# Nanobody variants against a DUF2857 domain-containing protein

An aspartate in a loop, with an arginine beside it and further aspartates on either side, marked the site approached by this nanobody. The target was a DUF2857 domain-containing protein from Gammaproteobacteria. Every structure and every effect on binding was computed by a predictive model, and none was measured.

Target sequence: MATQLTQAGNQLLTELVMEVKSGNLRRCEAFGLTDEEIRLLNNLTIEDLYFLSQSPVSIITCQIHRENLRLLLTRAKEEQRQNIVIERCLTQGASIELLNYYFGLIPSQVSARRRLSGIRIGVGRSQSLNDEQKAELWHRWQQGGEPDLDRDSSLPLMMLCAEKMNISLTTVWNLLQEWSREGLLPVKTEGNAHVK

Starting nanobody: DVQLVESGGGLVQPGGSLRLSCAASGRTFSTKAMGWFRQAPGKEREFIGAISWRRGSAYYALSEKGRFTISRDNSKNTLYLQMNSLRPEDTAVYYCAAKNGVITTTESEYAYWGQGTLVTVSS

Predicted complex (target, then binder):
């Protein structure tokens, strides 16, 4: 029984022969076949193809583009990780605005994800916080290192605050944005930040 | 979609300076962050820094040690990279990148890329 690589080689050979006989040399030339080899293919009969199909010799080899494979696997892993975070944000009541800010999601993508996750309408609306709740969020934000709101690292602390205070992620987001607009949050400059 | 075109690369002597430009066109209104990466021969592409488009604040990789400055010109939709005190190890292809979310340092999270501009630092 021929191997899968040998079977793939026989199928390719048949395709090349048919292409050559029809005057299409493009793939033969791309594979680097010589003019002599192309002429040999052109002269093959059906009986010759059958004989060749019984050969245990493989006419092709394969190489994996290791760098391309690593890049693709890395991208898939990052997309999977990002999707997990997005799903958790949705469960915690993330708004379309918040998801657009962190992940660039548009309203249709958020709506689709909410539907697939069984998220009800009204999730993602901001809640009013009393002064004690605002003070608690302030304290937790300071204890968590006050990450820069322009960085992805700010999101995990927001999610933790929302969980611990049993409030929506959008509520945490809106209050932090308000404090940022009022100049009440310090700017983290590890690695130097330049405005304008 | 967003199109990015880098310019300003070239040959410079050690200790010299260059300013790279990245012109953005197309649907740029959804872009939240733009930044610079570089790839030296035989090495992986590395993050240099990025700017928040809304807030105008920049974040840099710690390895840059204050030699590089990222800025923007909103009227021209152009991102700049000012590089000072250049060293031979700064020789690389420099890429502009953009994304629809907050600043990240992972190249796979940037959706839009320029073709790159070569910077060679050699005497």
């Amino acid at each position: 029984m021929a191997t899968q690589l040998t079977q793939a080689g026989n199928q390719l050979l048949t395709e090349l022969v048919m292409e050559v006989k029809s005057g299409n040399l493009r793939r033969c030339e791309a594979f680097g076949l010589t003019d002599e080899e192309i002429r040999l293919l052109n002269n093959l009969t059906i009986e010759d193809l059958y004989f060749l199909s019984q050969s245990p010799v493989s006419i092709i080899t394969c190489q994996i583009h290791r760098e391309n494979l690593r890049l693709l696997l890395t991208r898939a892993k990052e997309e999977q990780r990002q999707n997990i975070v997005i799903e958790r944000c949705l469960t915690q009541g993330a708004s379309i605005e918040l998801l657009n800010y962190y992940f660039g999601l548009i309203p249709s993508q958020v709506s689709a994800r909410r539907r697939l996750s069984g998220i009800r309408i009204g999730v993602g609306r901001s809640q009013s916080l009393n002064d004690e709740q605002k003070a608690e969020l302030w304290h937790r934000w300071q204890q968590g290192g006050e990450p820069d709101l322009d960085r992805d690292s700010s999101l995990p602390l927001m999610m933790l605050c929302a969980e611990k205070m049993n409030i929506s992620l959008t509520t945490v987001w809106n209050l932090l944005q308000e404090w940022s607009r009022e100049g009440l949050l310090p700017v983290k400059t590890e690695g130097n930040a330049h405005v304008k | 979609d967003v199109q990015l075109v880098e310019s300003g690369g070239g040959l410079v002597q050690p200790g010299g300076s260059l300013r790279l430009s990245c012109a953005a066109s197309g649907r740029t209104f959804s872009t939240k962050a733009m930044g610079w990466f570089r790839q030296a021969p035989g090495k992986e592409r590395e993050f240099i820094g990025a700017i928040s488009w809304r807030r105008g604040s920049a974040y840099y990789a710690l390895s840059e040690k204050g030699r590089f400055t990222i800025s923007r010109d909103n009227s021209k939709n152009t991102l700049y990279l000012q590089m000072n005190s250049l060293r031979p190890e700064d020789t690389a292809v420099y890429y502009c990148a953009a994304k629809n979310g907050v600043i990240t340092t992972t190249e796979s999270e940037y959706a839009y890329w320029g073709q790159g501009t070569l910077v060679t630092v050699s005497s």

Residues were numbered sequentially along each chain, without an antibody scheme, which made that aspartate Asp150. Substitutions were always in the binder. Each variant was built on and compared with the template, the best design so far.

## 1. p.Val102Lys + p.Ile103Gly

The modelled interaction got weaker with p.Val102Lys + p.Ile103Gly. In CDR3, binder Val102 had nestled against target Tyr101, Tyr102 and Asp150 through Asp152, while binder Ile103 lay against target Arg151 and formed main-chain hydrogen bonds with Asp150 and Asp152. The variant could not be placed reliably. Either the added charge or the lost side chain may have spoiled this close fit.

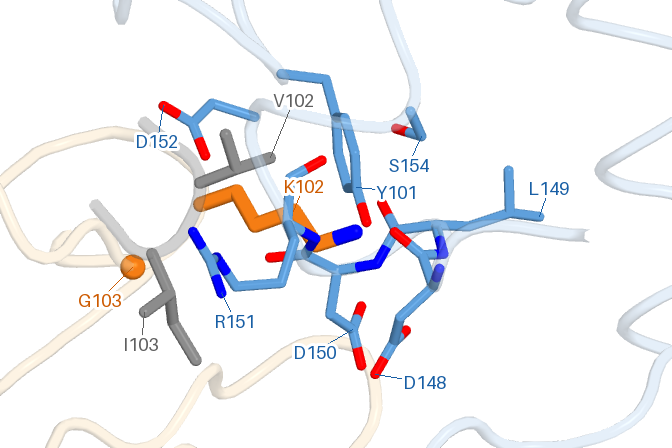
Substitutions p.Val102Lys + p.Ile103Gly laid onto the template's pose, with old side chains gray, new ones orange and target residues, including Tyr101, Asp150 and Arg151, blue. In every panel, a dashed line is a polar contact in that particular model; the text follows the consensus of the predictions, so the two can differ.

## 2. p.Arg55Gln

The CDR2 substitution p.Arg55Gln was predicted to be deleterious. Binder Arg55 had formed a salt bridge with target Asp150 and a hydrogen bond to target Ser180. Glutamine gave no dependable pose, plausibly because it lacked the long reach and charged guanidinium group that suited this acidic loop.

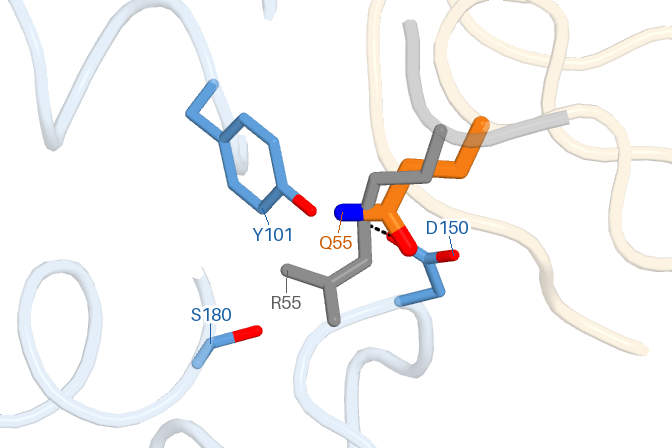
Substitution p.Arg55Gln with target Tyr101, Asp150 and Ser180.

## 3. p.Lys99Arg

With p.Lys99Arg, the modelled interaction got much stronger, and this variant became the template. In CDR3, lysine had only grazed target Tyr102, whereas arginine donated a hydrogen bond to its backbone. Arginine's broader array of donors probably helped seat the loop without changing its charge. Elsewhere, binder Lys32 gained a hydrogen bond to the backbone of target Asn100 and binder Thr104 gained one to target Asp152, while the binder's Ile103 backbone lost its bond to target Arg151.

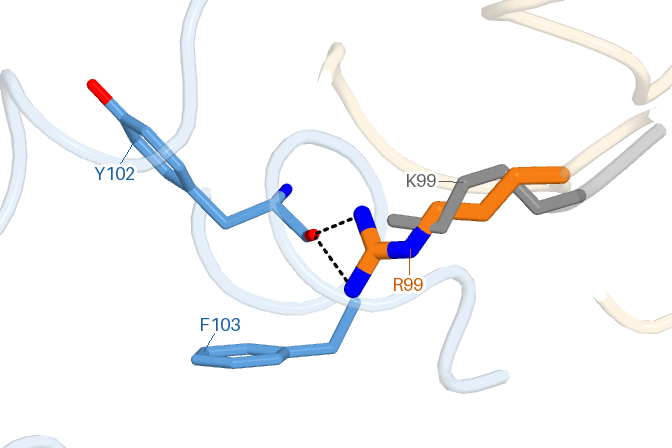
Substitution p.Lys99Arg with target Tyr102 and Phe103.

## 4. p.Arg99Ile

At the same position, p.Arg99Ile was predicted to be strongly deleterious. The short, branched, nonpolar side chain could not replace arginine's hydrogen bond to the backbone of target Tyr102, and no trustworthy pose emerged. The position appeared to need a long polar side chain, preferably arginine.

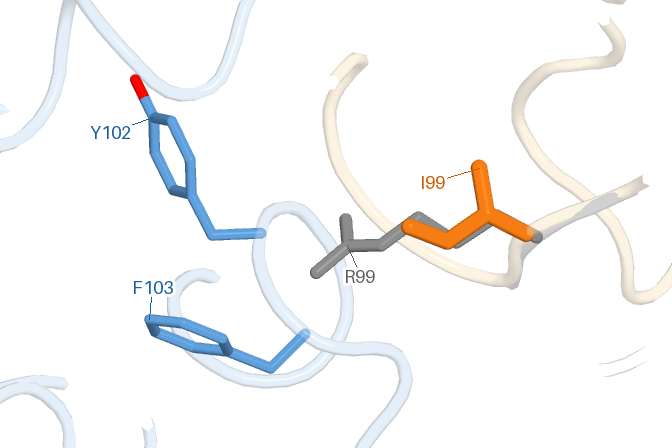
Substitution p.Arg99Ile laid onto the template's pose, with target Tyr102 and Phe103.

## 5. p.Ala33Val + p.Glu109Tyr

Together, p.Ala33Val + p.Glu109Tyr were predicted to be beneficial, and both were carried forward. Binder Glu109 in CDR3 had held a negative charge near target Asp152. Tyrosine removed that likely repulsion, rested against target Glu78 and Gln82 on a helix, and hydrogen-bonded to the Glu78 backbone. Binder position 33 in CDR1 made no lasting target contact before or after, although an indirect contribution could not be excluded.

Binder Glu44 also gained a salt bridge with target Arg70, and binder Ser52 a hydrogen bond to target Asp150. Binder Arg99 lost its bond to target Tyr102, suggesting that this bond was not essential.

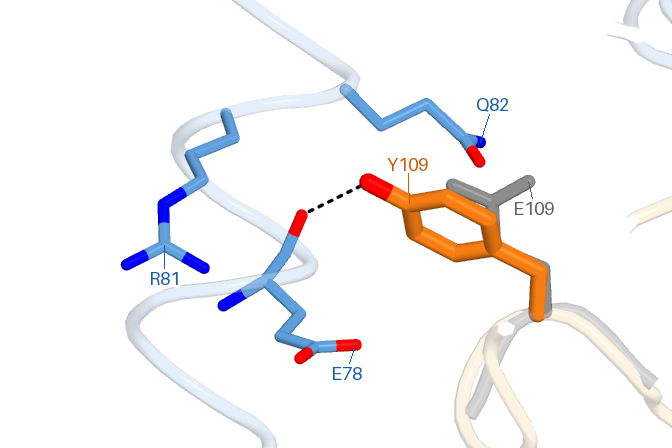
Substitution p.Glu109Tyr with target Glu78, Arg81 and Gln82.

## 6. p.Thr105Glu

The prediction for p.Thr105Glu was neutral, and the template was kept. Both threonine and glutamate merely brushed target Asp152, perhaps too lightly for the added charge to matter. The salt bridge from binder Glu44 to target Arg70 disappeared without evident cost.

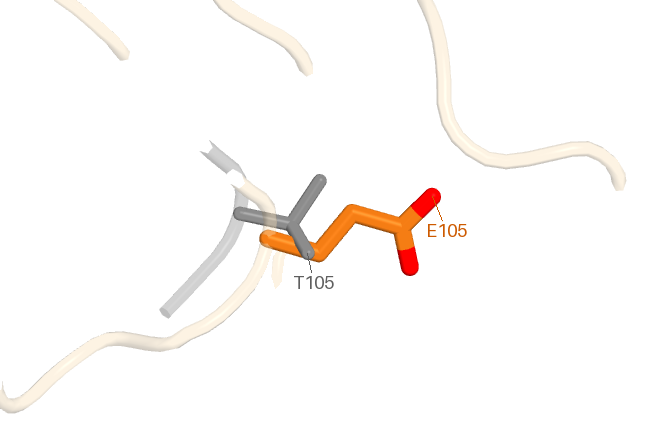
Substitution p.Thr105Glu, with no target residue near enough to be drawn.

## 7. p.Arg54Lys + p.Arg55Lys

Introducing p.Arg54Lys + p.Arg55Lys weakened the modelled interaction. Binder Arg54 had leaned on target Tyr101 and hydrogen-bonded to its backbone, while Lys54 found no stable partner. Binder Arg55 had paired with target Asp148 in this template, and Lys55 paired with Asp150 instead. Since charge was conserved, arginine's shape and hydrogen bonding probably mattered at one or both positions.

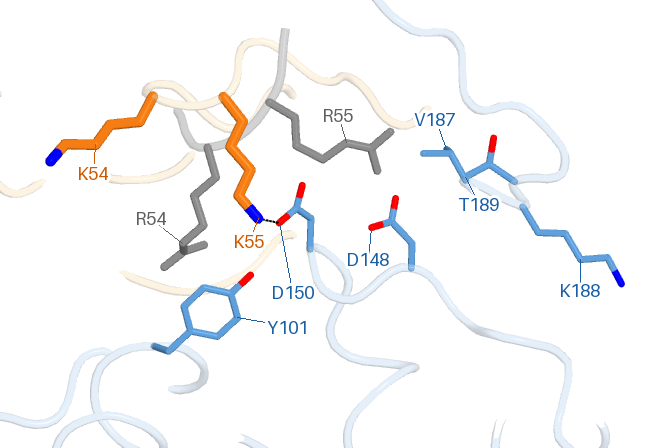
Substitutions p.Arg54Lys + p.Arg55Lys with target Tyr101, Asp148 and Asp150.

## 8. p.Asn100Lys + p.Tyr109Glu

The pair p.Asn100Lys + p.Tyr109Glu was predicted to be deleterious. Binder Lys100 still touched target Gly104 but lacked the main-chain hydrogen bond that asparagine had made there. Back as glutamate, binder residue 109 gave up target Glu78 and scarcely reached Gln82. This was consistent with a useful role for the tyrosine, though the two losses could not be separated.

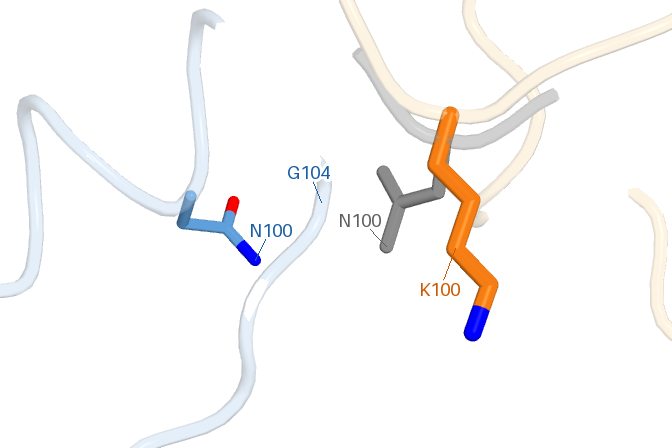
Substitution p.Asn100Lys with the target's own Asn100 and Gly104.

## 9. p.Ala58Val + p.Gly101Ile

The modelled interaction got much weaker with p.Ala58Val + p.Gly101Ile. Both positions had made only glancing contacts. Binder Val58 now formed a main-chain hydrogen bond with target Lys188 and met Thr189, while binder Ile101 pressed against target Tyr101, Tyr102 and Phe103. However, the adjacent binder Asn100 lost its hold on target Gly104. Bulk at position 101 may have displaced that part of CDR3, although the valine could have shared the blame.

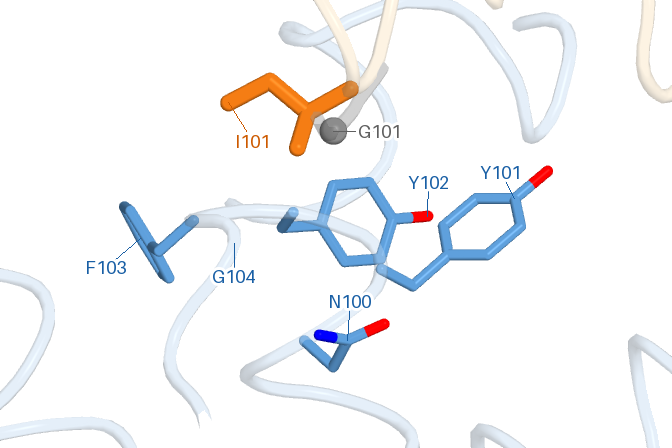
Substitution p.Gly101Ile with target Asn100 through Gly104.

## 10. p.Gly101Tyr

On its own, p.Gly101Tyr was predicted to be strongly deleterious. Binder Gly101 had skimmed target Tyr101, Tyr102 and Phe103, and with a ring in its place the complex could not be modelled with confidence. As with isoleucine, the loop seemed either to lack room for a large side chain or to need glycine's backbone freedom.

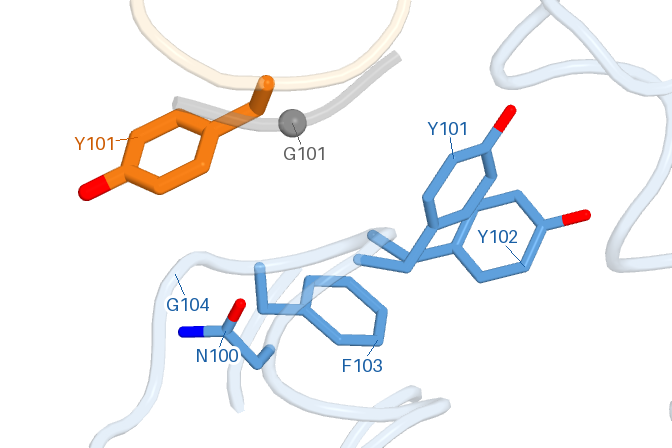
Substitution p.Gly101Tyr with target Tyr101, Tyr102 and Phe103.

## 11. p.Ser108Arg

The substitution p.Ser108Arg greatly weakened the modelled interaction. Binder Ser108 had sat against target Arg75 and hydrogen-bonded to target Glu78. Arginine formed a salt bridge with target Glu79 instead, but the pose shifted, and binder Asn100 lost its main-chain bond to target Gly104. The new charge pairing apparently could not make up for disturbing the fit around a small serine.

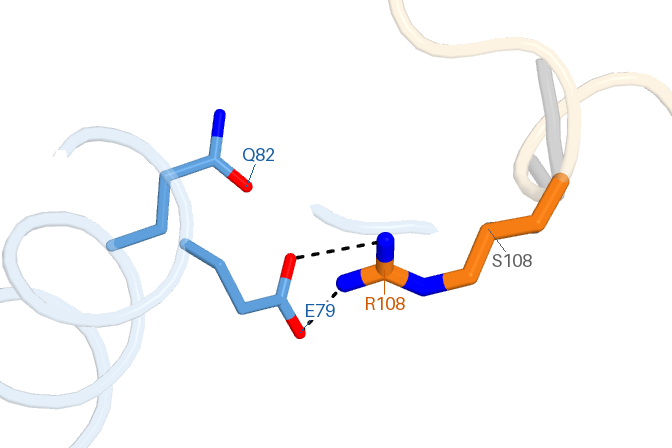
Substitution p.Ser108Arg with target Glu79 and Gln82, the template binder laid onto the new pose.

## 12. p.Tyr59Asn

With p.Tyr59Asn, the modelled interaction stayed about the same, so the template retained tyrosine. Either side chain lay against target Arg151, which suggested that this CDR2 contact did not require an aromatic ring.

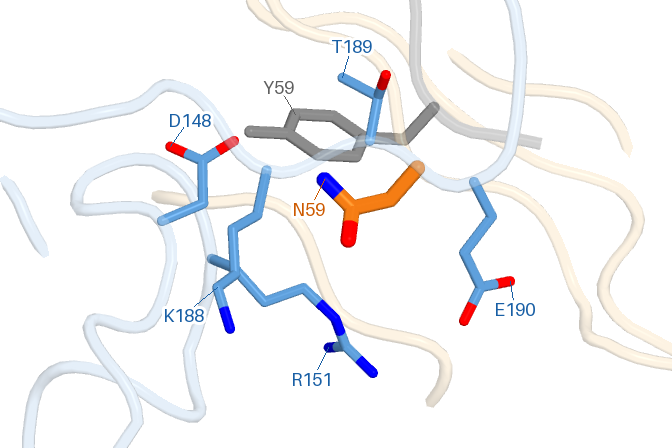
Substitution p.Tyr59Asn with target Asp148, Arg151 and Lys188 through Glu190.

## 13. p.Ala58Thr

In CDR2, p.Ala58Thr was predicted to be beneficial and entered the template. Alanine had lightly touched target Thr189 and Asn192, and threonine made similarly faint contact with target Lys188 through Glu190. Binder Arg55 lost its packing against target Asp150, though the two were joined by a salt bridge. These contacts did not explain the gain.

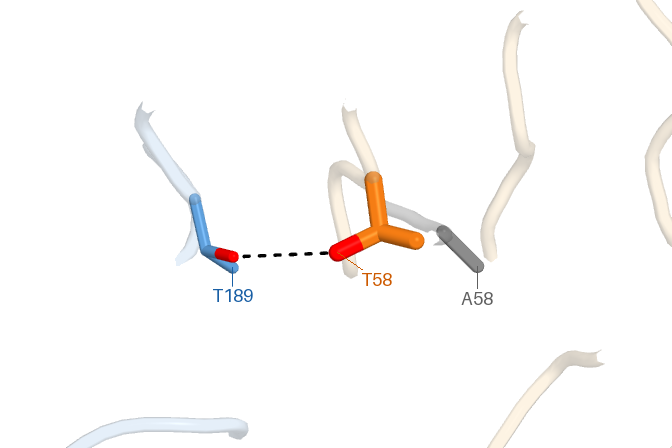
Substitution p.Ala58Thr with target Thr189.

## 14. p.Arg55Phe + p.Tyr59Phe

Combining p.Arg55Phe + p.Tyr59Phe made the modelled interaction much weaker and left the pose uncertain. Binder Arg55 had bridged target Asp148 and Asp150, hydrogen-bonded to Ser180 and rested on Val187. Phenylalanine could supply none of those polar interactions. Because binder position 59, beside target Arg151, had tolerated asparagine, losing the arginine was the likelier cause, though it was not isolated here.

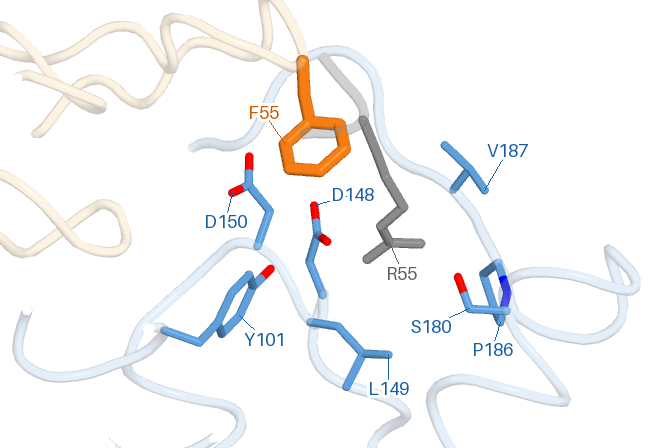
Substitution p.Arg55Phe with target Asp148, Asp150, Ser180 and Val187.

## 15. p.Ser52Asp + p.Arg55Glu

The variant p.Ser52Asp + p.Arg55Glu was predicted to be strongly deleterious. Binder Ser52 had adjoined target Asp150, and binder Arg55 had paired with both that residue and Asp148. No reliable placement was found, plausibly because carboxylates facing this acidic loop turned attraction into repulsion.

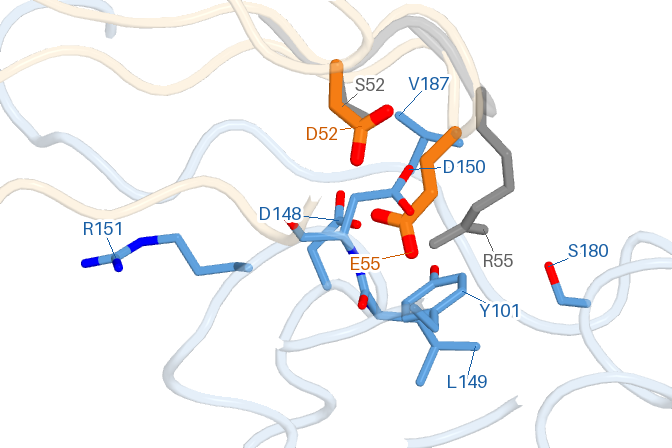
Substitutions p.Ser52Asp + p.Arg55Glu laid onto the template's pose, with target Asp148, Asp150 and Arg151.

## 16. p.Ser108Asn + p.Tyr109Gly

After p.Ser108Asn + p.Tyr109Gly, the modelled interaction was much weaker. Binder Asn108 stayed against target Arg75 and Glu78 but lacked serine's hydrogen bond, and Gly109 kept none of tyrosine's contacts with target Glu78 and Gln82. Binder Thr106 also parted from target Glu78. Together the substitutions appeared to loosen CDR3 from the helix.

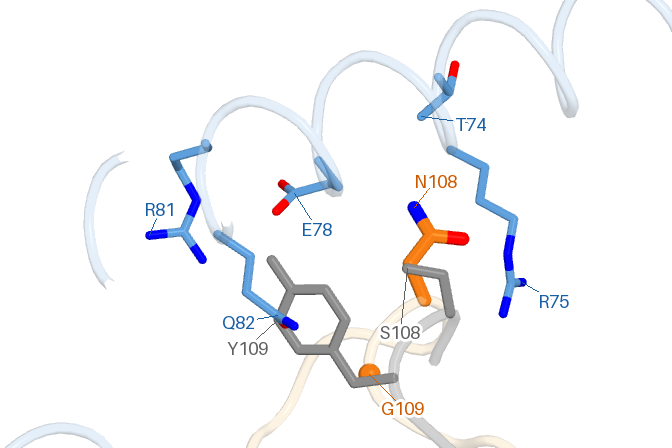
Substitutions p.Ser108Asn + p.Tyr109Gly with target Arg75, Glu78 and Gln82.

## 17. p.Gly56Ser

For p.Gly56Ser, the predicted effect was strongly deleterious. Neither residue made lasting contact with the target, yet binder Arg54 lost its hydrogen bond to the backbone of target Tyr101, and binder Arg55 lost target Asp148 and Val187. Glycine may have allowed a CDR2 turn that aimed both arginines at their partners.

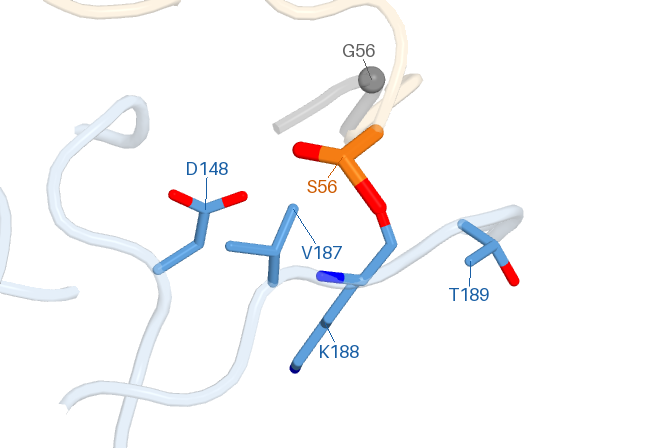
Substitution p.Gly56Ser with target Asp148 and Val187 through Thr189, the template binder laid onto the new pose.

## The best design and what the predictions favored

Variant 13 ranked best overall. It carried p.Ala33Val + p.Ala58Thr + p.Lys99Arg + p.Glu109Tyr, and its modelled interaction was much stronger than that of the starting nanobody.

Final nanobody: DVQLVESGGGLVQPGGSLRLSCAASGRTFSTKVMGWFRQAPGKEREFIGAISWRRGSTYYALSEKGRFTISRDNSKNTLYLQMNSLRPEDTAVYYCAARNGVITTTESYYAYWGQGTLVTVSS

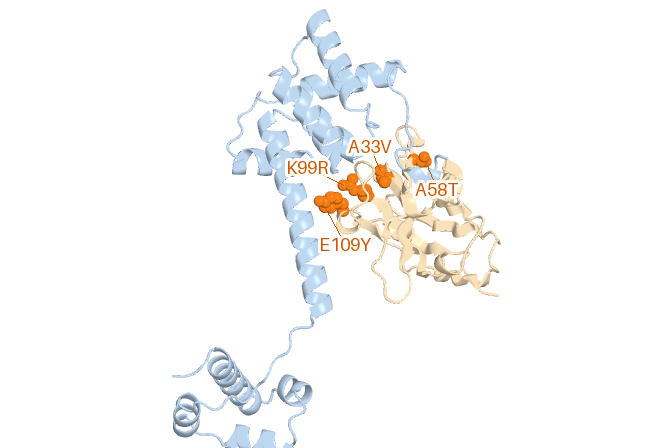
The whole final complex, with the target pale blue, the binder pale orange and side chains that differed from the start as orange spheres.

Opposite the target's acidic loop at Asp148 and Asp150, the predictions favored arginine at binder position 55, flanked by Arg54 and a glycine at 56. Threonine was preferred to alanine at 58, for unclear reasons. In CDR3, they favored arginine at 99, glycine at 101 and the branched nonpolar pair Val102 and Ile103, with the main chains of binder Asn100 and Ile103 bonded to the target. Against the target helix bearing Glu78 and Gln82, they favored a small hydroxyl side chain at binder position 108 and tyrosine at 109, although that tyrosine was never varied alone.

Binder positions 59 and 105 each tolerated the single substitution tried there. The predictions argued against acidic side chains facing the target's aspartate loop, exchanging the CDR2 arginine pair for lysines, adding bulk at binder positions 101 or 108, and replacing binder Gly56, even with a residue as small as serine.